Biochemist: A lysine sits on a loop at this site, offering both a charged tip and a long hydrocarbon stem. It belongs to our target, a kinase from Bacillales, possibly just one domain of it.

The target sequence is: MTDIQIGDIASAKYKTGRYIGEVIDIEENRILLKILAILKHPTQGDLHAPKQTEVPLFHTRKALAHYEKAWMPKATVTKYTEEIIPPYKESLSKAVQELEAELNKMDSTFARESLNCIKELKEDYHLS

The starting design, a 64-residue minibinder, is: GPELTYKEYKALYDDLWFMYETLEATAEKNGEMNPYTKGILAFLMGRIWITYIYMKLAEKEENQ

Co-folded model of the target and the binder:
Amino acid sequence: MTDIQIGDIASAKYKTGRYIGEVIDIEENRILLKILAILKHPTQGDLHAPKQTEVPLFHTRKALAHYEKAWMPKATVTKYTEEIIPPYKESLSKAVQELEAELNKMDSTFARESLNCIKELKEDYHLS
Amino acid sequence: GPELTYKEYKALYDDLWFMYETLEATAEKNGEMNPYTKGILAFLMGRIWITYIYMKLAEKEENQ
Repeated sequence: MTDIQIGDIASAKYKTGRYIGEVIDIEENRILLKILAILKHPTQGDLHAPKQTEVPLFHTRKALAHYEKAWMPKATVTKYTEEIIPPYKESLSKAVQELEAELNKMDSTFARESLNCIKELKEDYHLS
Repeated sequence: GPELTYKEYKALYDDLWFMYETLEATAEKNGEMNPYTKGILAFLMGRIWITYIYMKLAEKEENQ
């Protein structure tokens, strides 16, 4: 049980991504978070996808946008007590770089497909 | 064509993710990331993937 209150700054996990945001609303099993920064970019693809020759079946996931509101599973929410919230654009750039670095250490089809997704997302994010 | 609308598939997709993330976080906190729990997580990921495919098909149909 967390001591999360409306107006608190919290971190949460959402569809494999990790975020910092402001608590806007609290319900029994979920917390509405307004996104301020990204701690970890969502992973791409999934473990149960059948191998296909077509790229559209590889599961692409965009990070939540600045100030986007999303309902977070309460179990993933913790109070954010660090003194500094990084600016959104810088946090997105850093999160993408960290995911790329992790994937570049891998020698697998999954990593190559994930990097292809990220390349396209970087254009959508205007990070190239 | 898909049997449901994009909005309906999106809701199911979001619900499945919510279930997945809740189970994963709870299992990690309780030290219960055992093979049974991993099996349930794998099943949920499969349902998420299938729902994603139908969601994207419905989106394409509605944008034509």

How do they meet?

Structural biologist: All the structures and binding outcomes here come from computation, and none from measurement. That lysine is the target's Lys15. The binder's first helix lies against it and reaches the target's Lys13 and Pro73, while the second helix faces the target loop around Asp46 and His48.

Biochemist: The first step puts p.Glu21Lys and p.Gly46Ser into the binder. What happens?

Structural biologist: Glu21, in the first helix, rests against target Lys13 and hydrogen-bonds to the backbone of target Thr16. Gly46, in the second, grazes target His48. The pair is predicted to diminish binding sharply, leaving no reliable pose. A positive charge may be unwelcome among the target's lysines.

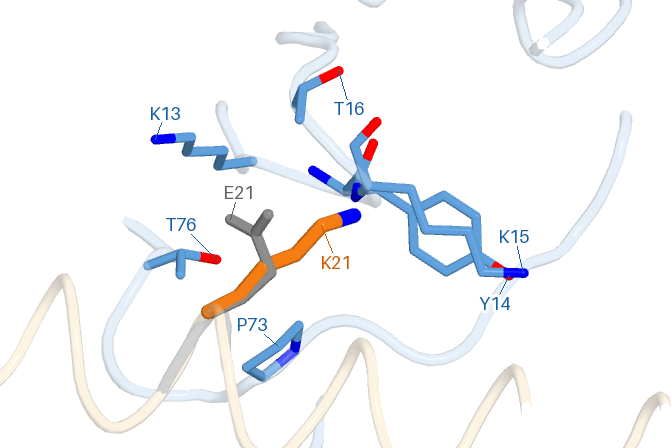
Binder p.Glu21Lys overlaid on the earlier pose, with the old side chain gray, the new one orange, and target residues including Lys13 and Thr16 blue. Each close-up shows one of several predicted models, with close polar atoms joined by dashes; the text follows the consensus of the predictions, so the two can differ.

Biochemist: What about p.Lys10Trp, p.Tyr13Asn and p.Ile48Ala?

Structural biologist: Lys10 sits near the like charge of target Lys15. Tyr13 touches that lysine and hydrogen-bonds to target His59, which Ile48 skims. This variant is predicted to bind far more weakly. It has no dependable placement, so the contacts cannot identify the cause.

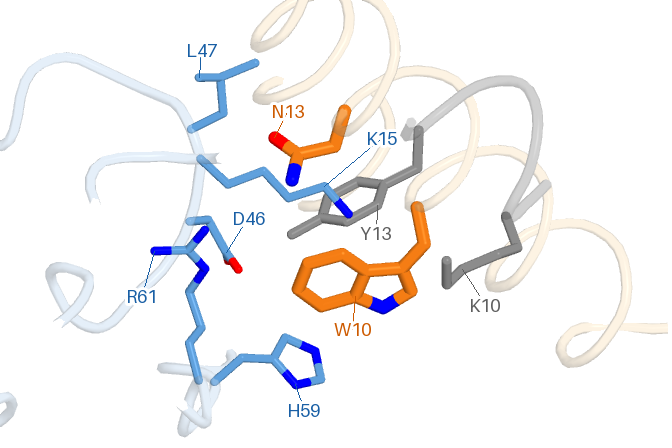
Binder p.Tyr13Asn and p.Lys10Trp near target Lys15 and His59.

Biochemist: And p.Trp17Asp, p.Met45Asp and p.Ile53Leu?

Structural biologist: Trp17 lies against the target's Lys15, Thr16 and Arg61, and Met45 against its His48. Ile53 has no consistent partner. These mutations are predicted to impair binding severely, and no clear pose emerges. Short carboxylates probably make poor substitutes for large packing groups, being costly to strip of water.

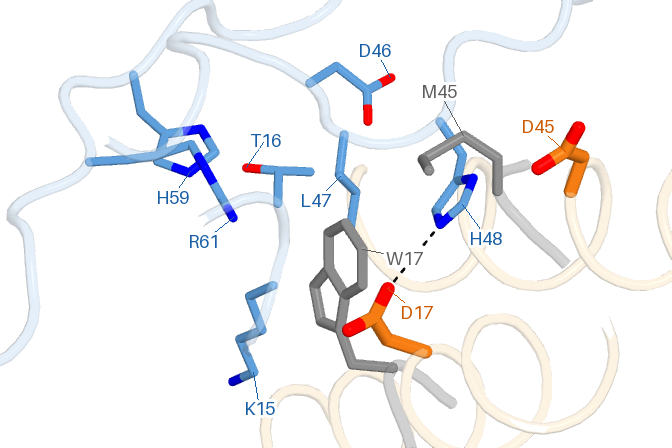
Binder p.Trp17Asp and p.Met45Asp with target Lys15, Thr16 and His48.

Biochemist: How do p.Ala42Gln and p.Trp49Ala fare?

Structural biologist: Both are in the second helix, where Ala42's backbone hydrogen-bonds to target His48 and Trp49 leans on target Asp46. Binding is predicted to stay about the same, so the starting design remains the current lead. Gln42 finds no lasting contact, Ala49 meets target Leu47, and binder Tyr13 loses its hydrogen bond. The tryptophan at 49 appears dispensable.

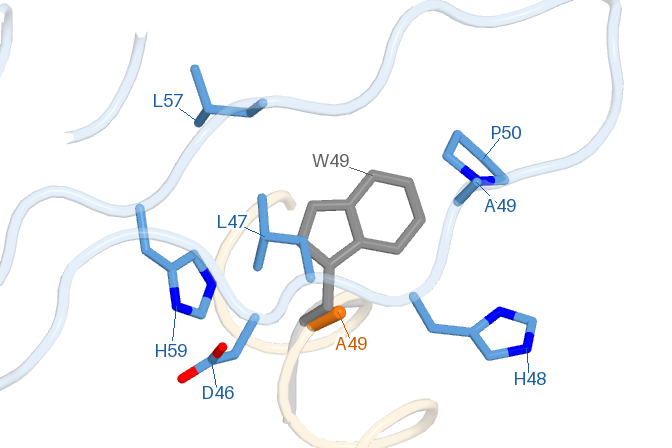
Binder p.Trp49Ala beside target Asp46 and Leu47.

Biochemist: What comes of p.Phe18Ile with p.Trp49Tyr?

Structural biologist: Phe18, in the first helix, touches the target's Asn29, Arg30 and Pro73, and Trp49 its Asp46. The pair is predicted to boost binding and is carried forward. Ile18 settles against target Met72 and Pro73, and Tyr49 against target Asp46 and His48, although binder Tyr13 leaves target His59 and binder Trp17 leaves target Arg61. The somewhat smaller side chains may fit better, but neither can be credited alone.

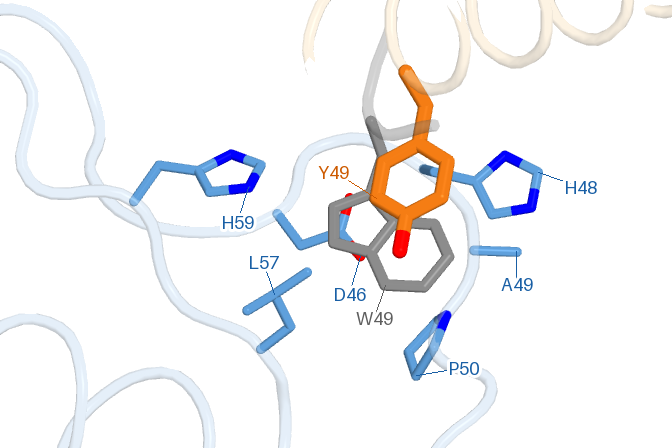
Binder p.Trp49Tyr beside target Asp46 and His48.

Biochemist: On that background, what do p.Trp17Glu and p.Glu21Trp do?

Structural biologist: Trp17 now contacts the target's Lys15, Thr16 and Leu47. Glu21 lies along its Lys13 and Lys15, hydrogen-bonding to the target backbone at Lys15 and Thr16. The swap is predicted to diminish binding greatly, with no trustworthy pose. Composition is unchanged, which suggests that the placement of ring and charge matters.

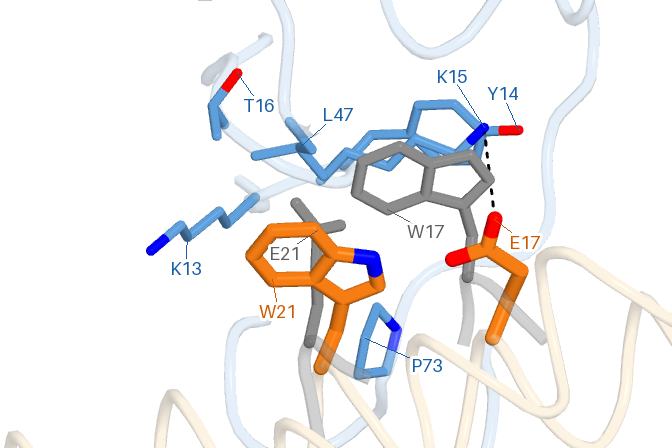
Binder p.Glu21Trp and p.Trp17Glu around target Lys13, Lys15 and Thr16.

Biochemist: And p.Trp17Arg with p.Met45Trp?

Structural biologist: Trp17 has those same partners, while Met45 rests on target Leu47 and His48. This design is predicted to bind much more weakly than the current lead and cannot be placed with confidence. Arginine may be repelled by target Lys15, and the new tryptophan may crowd the other loop.

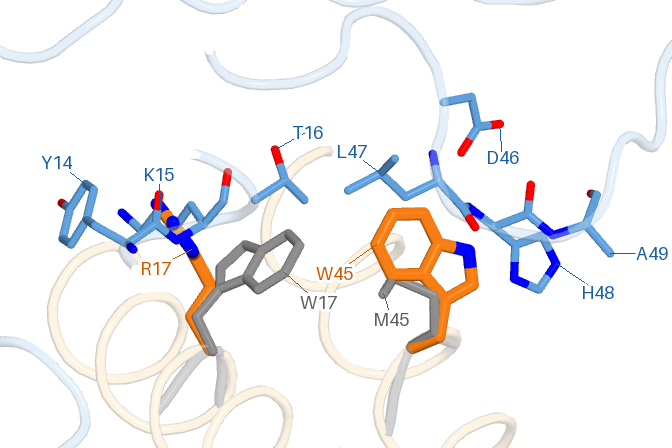
Binder p.Met45Trp and p.Trp17Arg overlaid on the earlier pose, with target Lys15, Leu47 and His48.

Biochemist: The next step pairs p.Glu21Leu with p.Thr22Ile. How does it go?

Structural biologist: Glu21 holds the backbone of the target's Lys15 loop, and Thr22 brushes target Pro73 and Ala75. Together the mutations are predicted to impair binding. Leu21 meets target Tyr14, Lys15 and Pro73, and Ile22 meets target Asn29 and Pro73. Packing grows nearby, but target Lys15 loses binder Tyr13 and its salt bridge with binder Asp14. Perhaps the helix is drawn toward the proline at the lysine's expense.

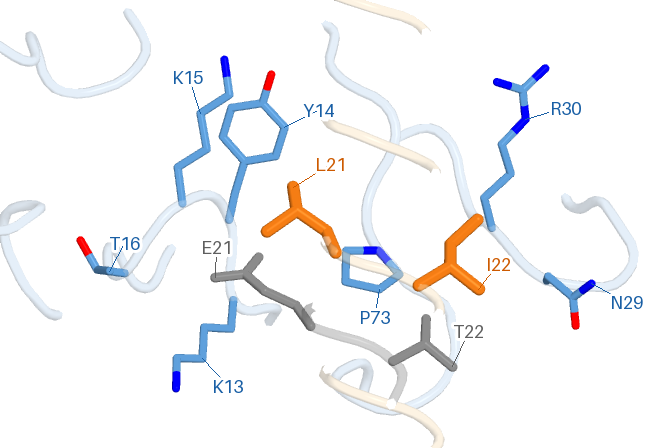
Binder p.Glu21Leu and p.Thr22Ile with target Lys15, Asn29 and Pro73.

Biochemist: What about p.Ile18Phe and p.Tyr49Arg?

Structural biologist: Ile18 touches the target's Met72 and Pro73, and Tyr49 its Asp46 and His48. The variant is predicted to bind more weakly. Phe18 resumes its original contacts, the links to target His59 and Arg61 return, and Arg49 forms a salt bridge with target Asp46. Those gains don't explain the outcome, though an exposed salt bridge often contributes little.

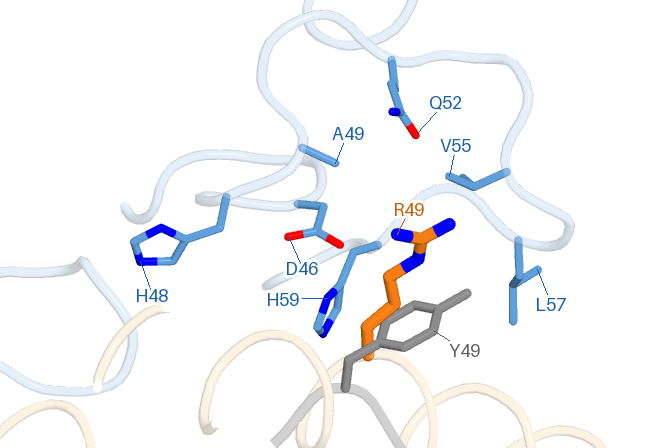
Binder p.Tyr49Arg near target Asp46 and His48.

Biochemist: And p.Ile18Asn, p.Thr26Ile and p.Met45Asp?

Structural biologist: Ile18 sits on target Met72 and Pro73, Thr26 just reaches target Ala75, and Met45 lies against target Leu47 and His48. The set is predicted to diminish binding steeply, and the pose becomes uncertain. Making two hydrophobic contact residues polar is a plausible cause, especially with an aspartate near target Asp46.

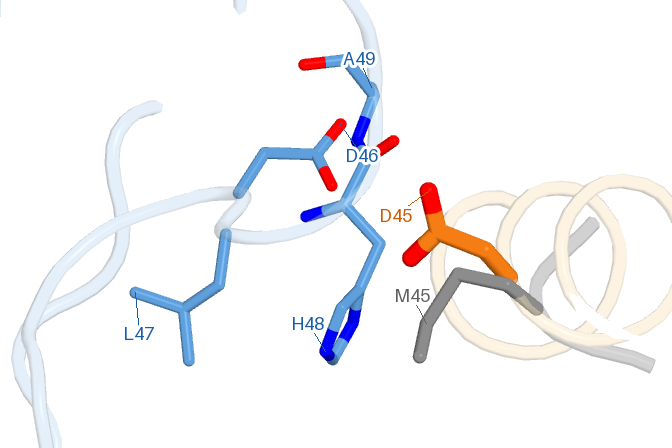
Binder p.Met45Asp beside target Asp46, Leu47 and His48.

Biochemist: What happens with p.Glu21Leu and p.Met45Lys?

Structural biologist: Glu21 has its hydrogen bonds to the target's Lys15 loop, and Met45 its contacts with target Leu47 and His48. This combination is predicted to improve binding and becomes the current lead. Leu21 nestles against target Lys13, Lys15 and Pro73, while Lys45 only skims target Leu47. Binder Ile18 trades target Met72 for Arg30, and binder Tyr49 gains target Ala49. Leucine plausibly suits the lysine stems and proline ring, but its opposite outcome alongside p.Thr22Ile shows that the accompanying mutation matters.

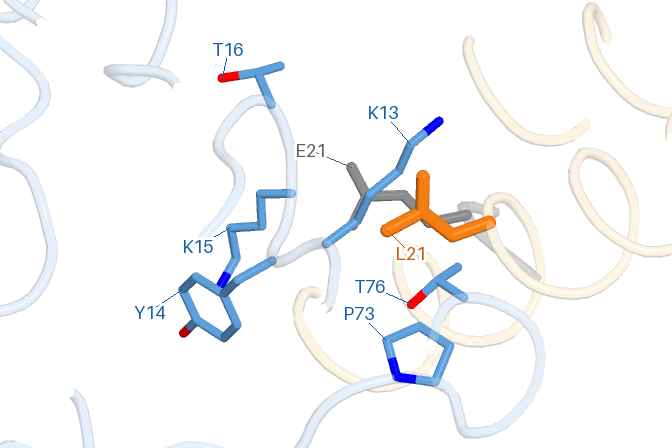
Binder p.Glu21Leu among target Lys13, Lys15 and Pro73.

Biochemist: From there, what of p.Tyr13Thr and p.Trp17His?

Structural biologist: Both old rings lean on target Lys15, and Trp17 also on target Thr16. Replacing them is predicted to impair binding heavily, with no credible pose. Histidine is aromatic, but may be too small and polar to stand in for tryptophan.

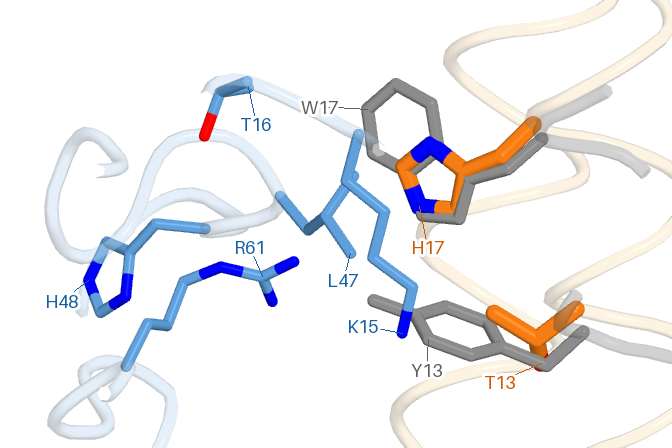
Binder p.Trp17His and p.Tyr13Thr near target Lys15 and Thr16.

Biochemist: How about p.Leu21Asp with p.Ala25Glu?

Structural biologist: Leu21 touches the target's Lys13, Lys15 and Pro73, and Ala25 its Ala75. The design is predicted to bind far more weakly. Asp21 hydrogen-bonds to the backbone of target Lys15 and Thr16, and Glu25 forms salt bridges with target Lys13 and Arg18. However, the binder shifts, and its residues 13, 18 and 21 lose target Lys15, Arg30 and Pro73, respectively. The polar gains apparently fail to repay the lost packing.

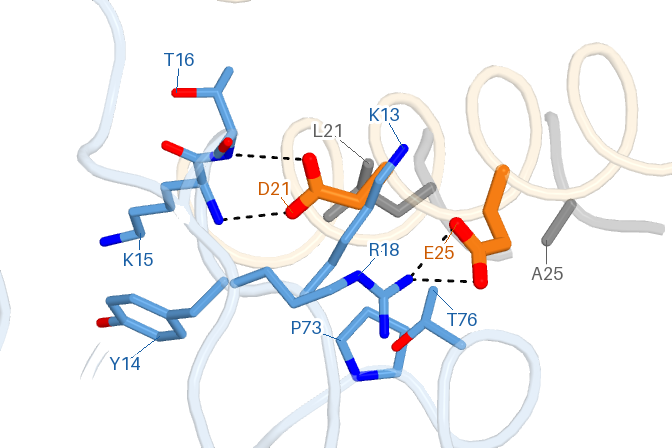
Binder p.Leu21Asp and p.Ala25Glu with target Lys13, Lys15 and Arg18.

Biochemist: And p.Leu21Pro with p.Tyr49Phe?

Structural biologist: Leu21 spans those target lysines and Pro73, while Tyr49 lies along target His48, Ala49 and Pro50. The pair is predicted to diminish binding greatly. Pro21 keeps only target Pro73, and Phe49 moves to target Leu47. Binder Asp14 loses its salt bridge, and binder Trp17 loses target Thr16. Proline probably distorts the first helix, so the missing tyrosine hydroxyl cannot be judged separately.

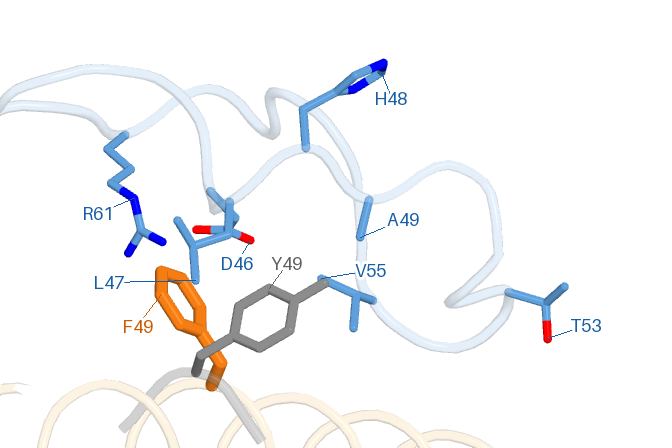
Binder p.Tyr49Phe near target Leu47, His48 and Ala49.

Biochemist: What do p.Lys10Ile, p.Thr22Trp and p.Thr26Leu do?

Structural biologist: The old contacts are all glancing: Lys10 with target Tyr14, Thr22 with target Pro73 and Ala75, and Thr26 with that same alanine. The changes are predicted to impair binding severely, and no convincing pose remains. Position 22 may lack room for bulk, which would also fit the isoleucine result.

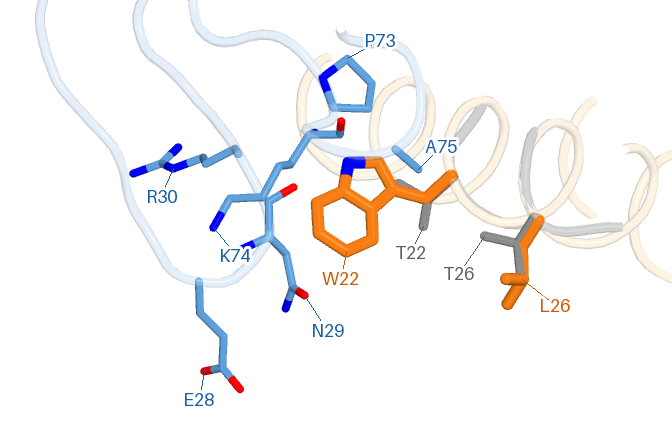
Binder p.Thr22Trp and p.Thr26Leu overlaid on the earlier pose, near target Pro73 and Ala75.

Biochemist: And p.Trp17Lys with p.Leu21Asp?

Structural biologist: Trp17 and Leu21 share target Lys15, with the former also on target Thr16 and the latter on target Lys13 and Pro73. This variant is predicted to bind much more weakly and has no reliable placement. Charged replacements presumably remove the hydrophobic cover around that lysine's stem.

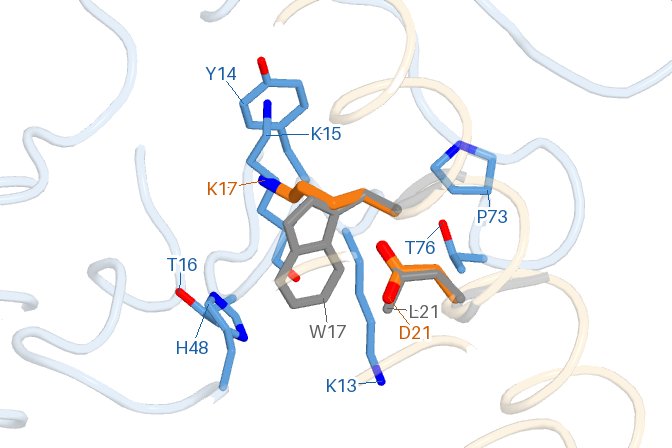
Binder p.Trp17Lys and p.Leu21Asp overlaid on the earlier pose, with target Lys13, Lys15 and Thr16.

Biochemist: How do p.Ile18Ser, p.Ile48Leu and p.Tyr49Asn fare?

Structural biologist: Ile18 now contacts the target's Arg30, Trp71 and Pro73, and Tyr49 its loop from His48 to Pro50. Ile48 has no regular partner. The step is predicted to diminish binding sharply. Ser18 hardly reaches target Pro73, Leu48 grazes target Leu47, and Asn49 hydrogen-bonds to target Asp46. Despite new contacts elsewhere, both helices likely give up too much packing surface.

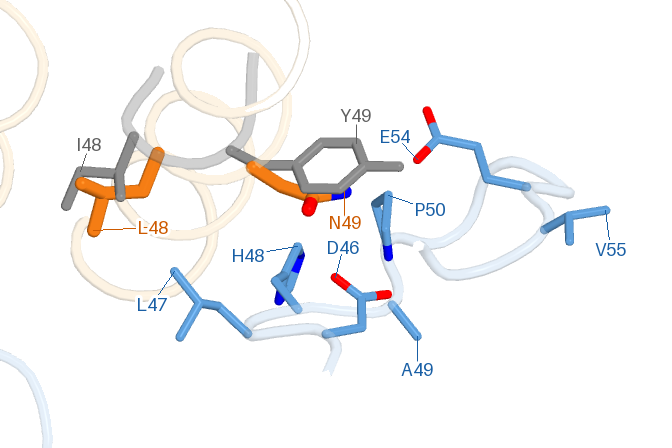
Binder p.Tyr49Asn and p.Ile48Leu beside target Asp46 and Leu47.

Biochemist: What about p.Tyr13Val, p.Thr22Ser and p.Leu57Gln?

Structural biologist: Tyr13 rests on target Lys15, Thr22 brushes target Pro73 and Ala75, and binder Leu57 has no persistent target contact. The variant is predicted to bind more tightly and becomes the current lead. Val13 only skims the lysine, Ser22 keeps the same light contacts, and Gln57 still lacks a partner. Binder Tyr52 gains a hydrogen bond to target Arg61, so the benefit may be indirect; the mutated residues' own contacts don't explain it.

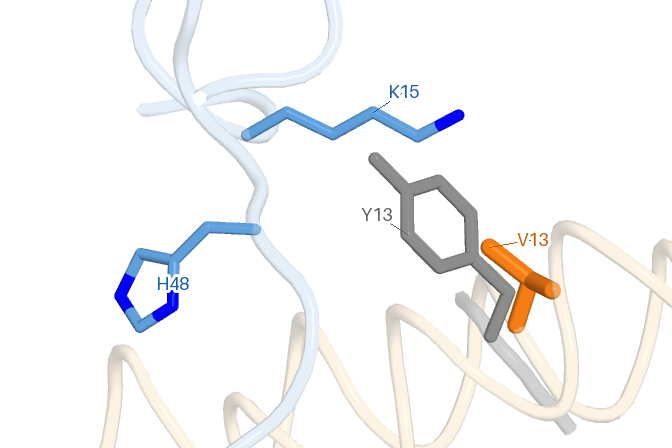
Binder p.Tyr13Val with target Lys15 and His48.

Biochemist: Where does that leave the design?

Structural biologist: That is the best overall, predicted to bind far more tightly than the start, with a confidently modelled interface. It carries p.Tyr13Val, p.Phe18Ile, p.Glu21Leu, p.Thr22Ser, p.Met45Lys, p.Trp49Tyr and p.Leu57Gln.

Its sequence is: GPELTYKEYKALVDDLWIMYLSLEATAEKNGEMNPYTKGILAFLKGRIYITYIYMKQAEKEENQ

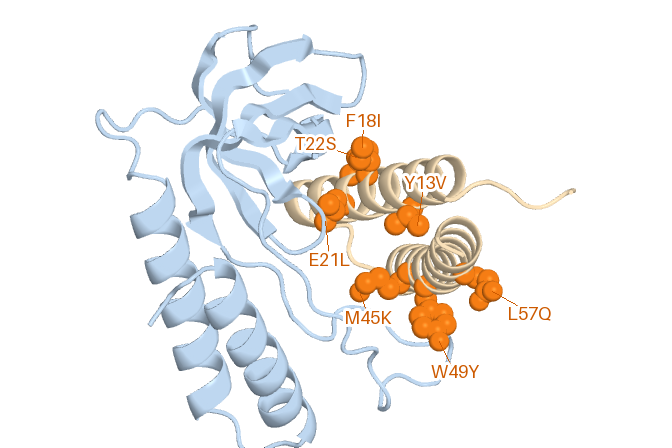
The whole final complex, with the target pale blue, the binder pale orange, and side chains that differ from the start as orange spheres.

Biochemist: So what does this target want from a binder?

Structural biologist: Every step combines mutations, so individual preferences are inferences. On the first helix, the predictions favor a hydrophobic center: Trp17 against target Lys15 and Thr16, Ile18 against target Trp71 and Pro73, and Leu21 across the lysine stems and proline. Acidic residues flank it, with binder Asp14 pairing with target Lys15 and binder Glu24 with target Lys13. Small side chains are favored at 22 and 25, near where binder Lys29 hydrogen-bonds to the backbone of target Ala75.

On the second helix, they favor Tyr49 along target Leu47 to Ala49, although alanine is tolerated there in one combination, and Tyr52 hydrogen-bonding to target His59 and Arg61. Position 45 accommodates methionine or lysine, the latter reaching the backbone of target Asp46 in the final model.

The predictions disfavor combinations that replace Trp17, make 18 small and polar, add bulk at 22, or put aspartate at 45. The same goes for lysine, tryptophan, aspartate or proline at 21, and for new salt bridges that come at the cost of packing.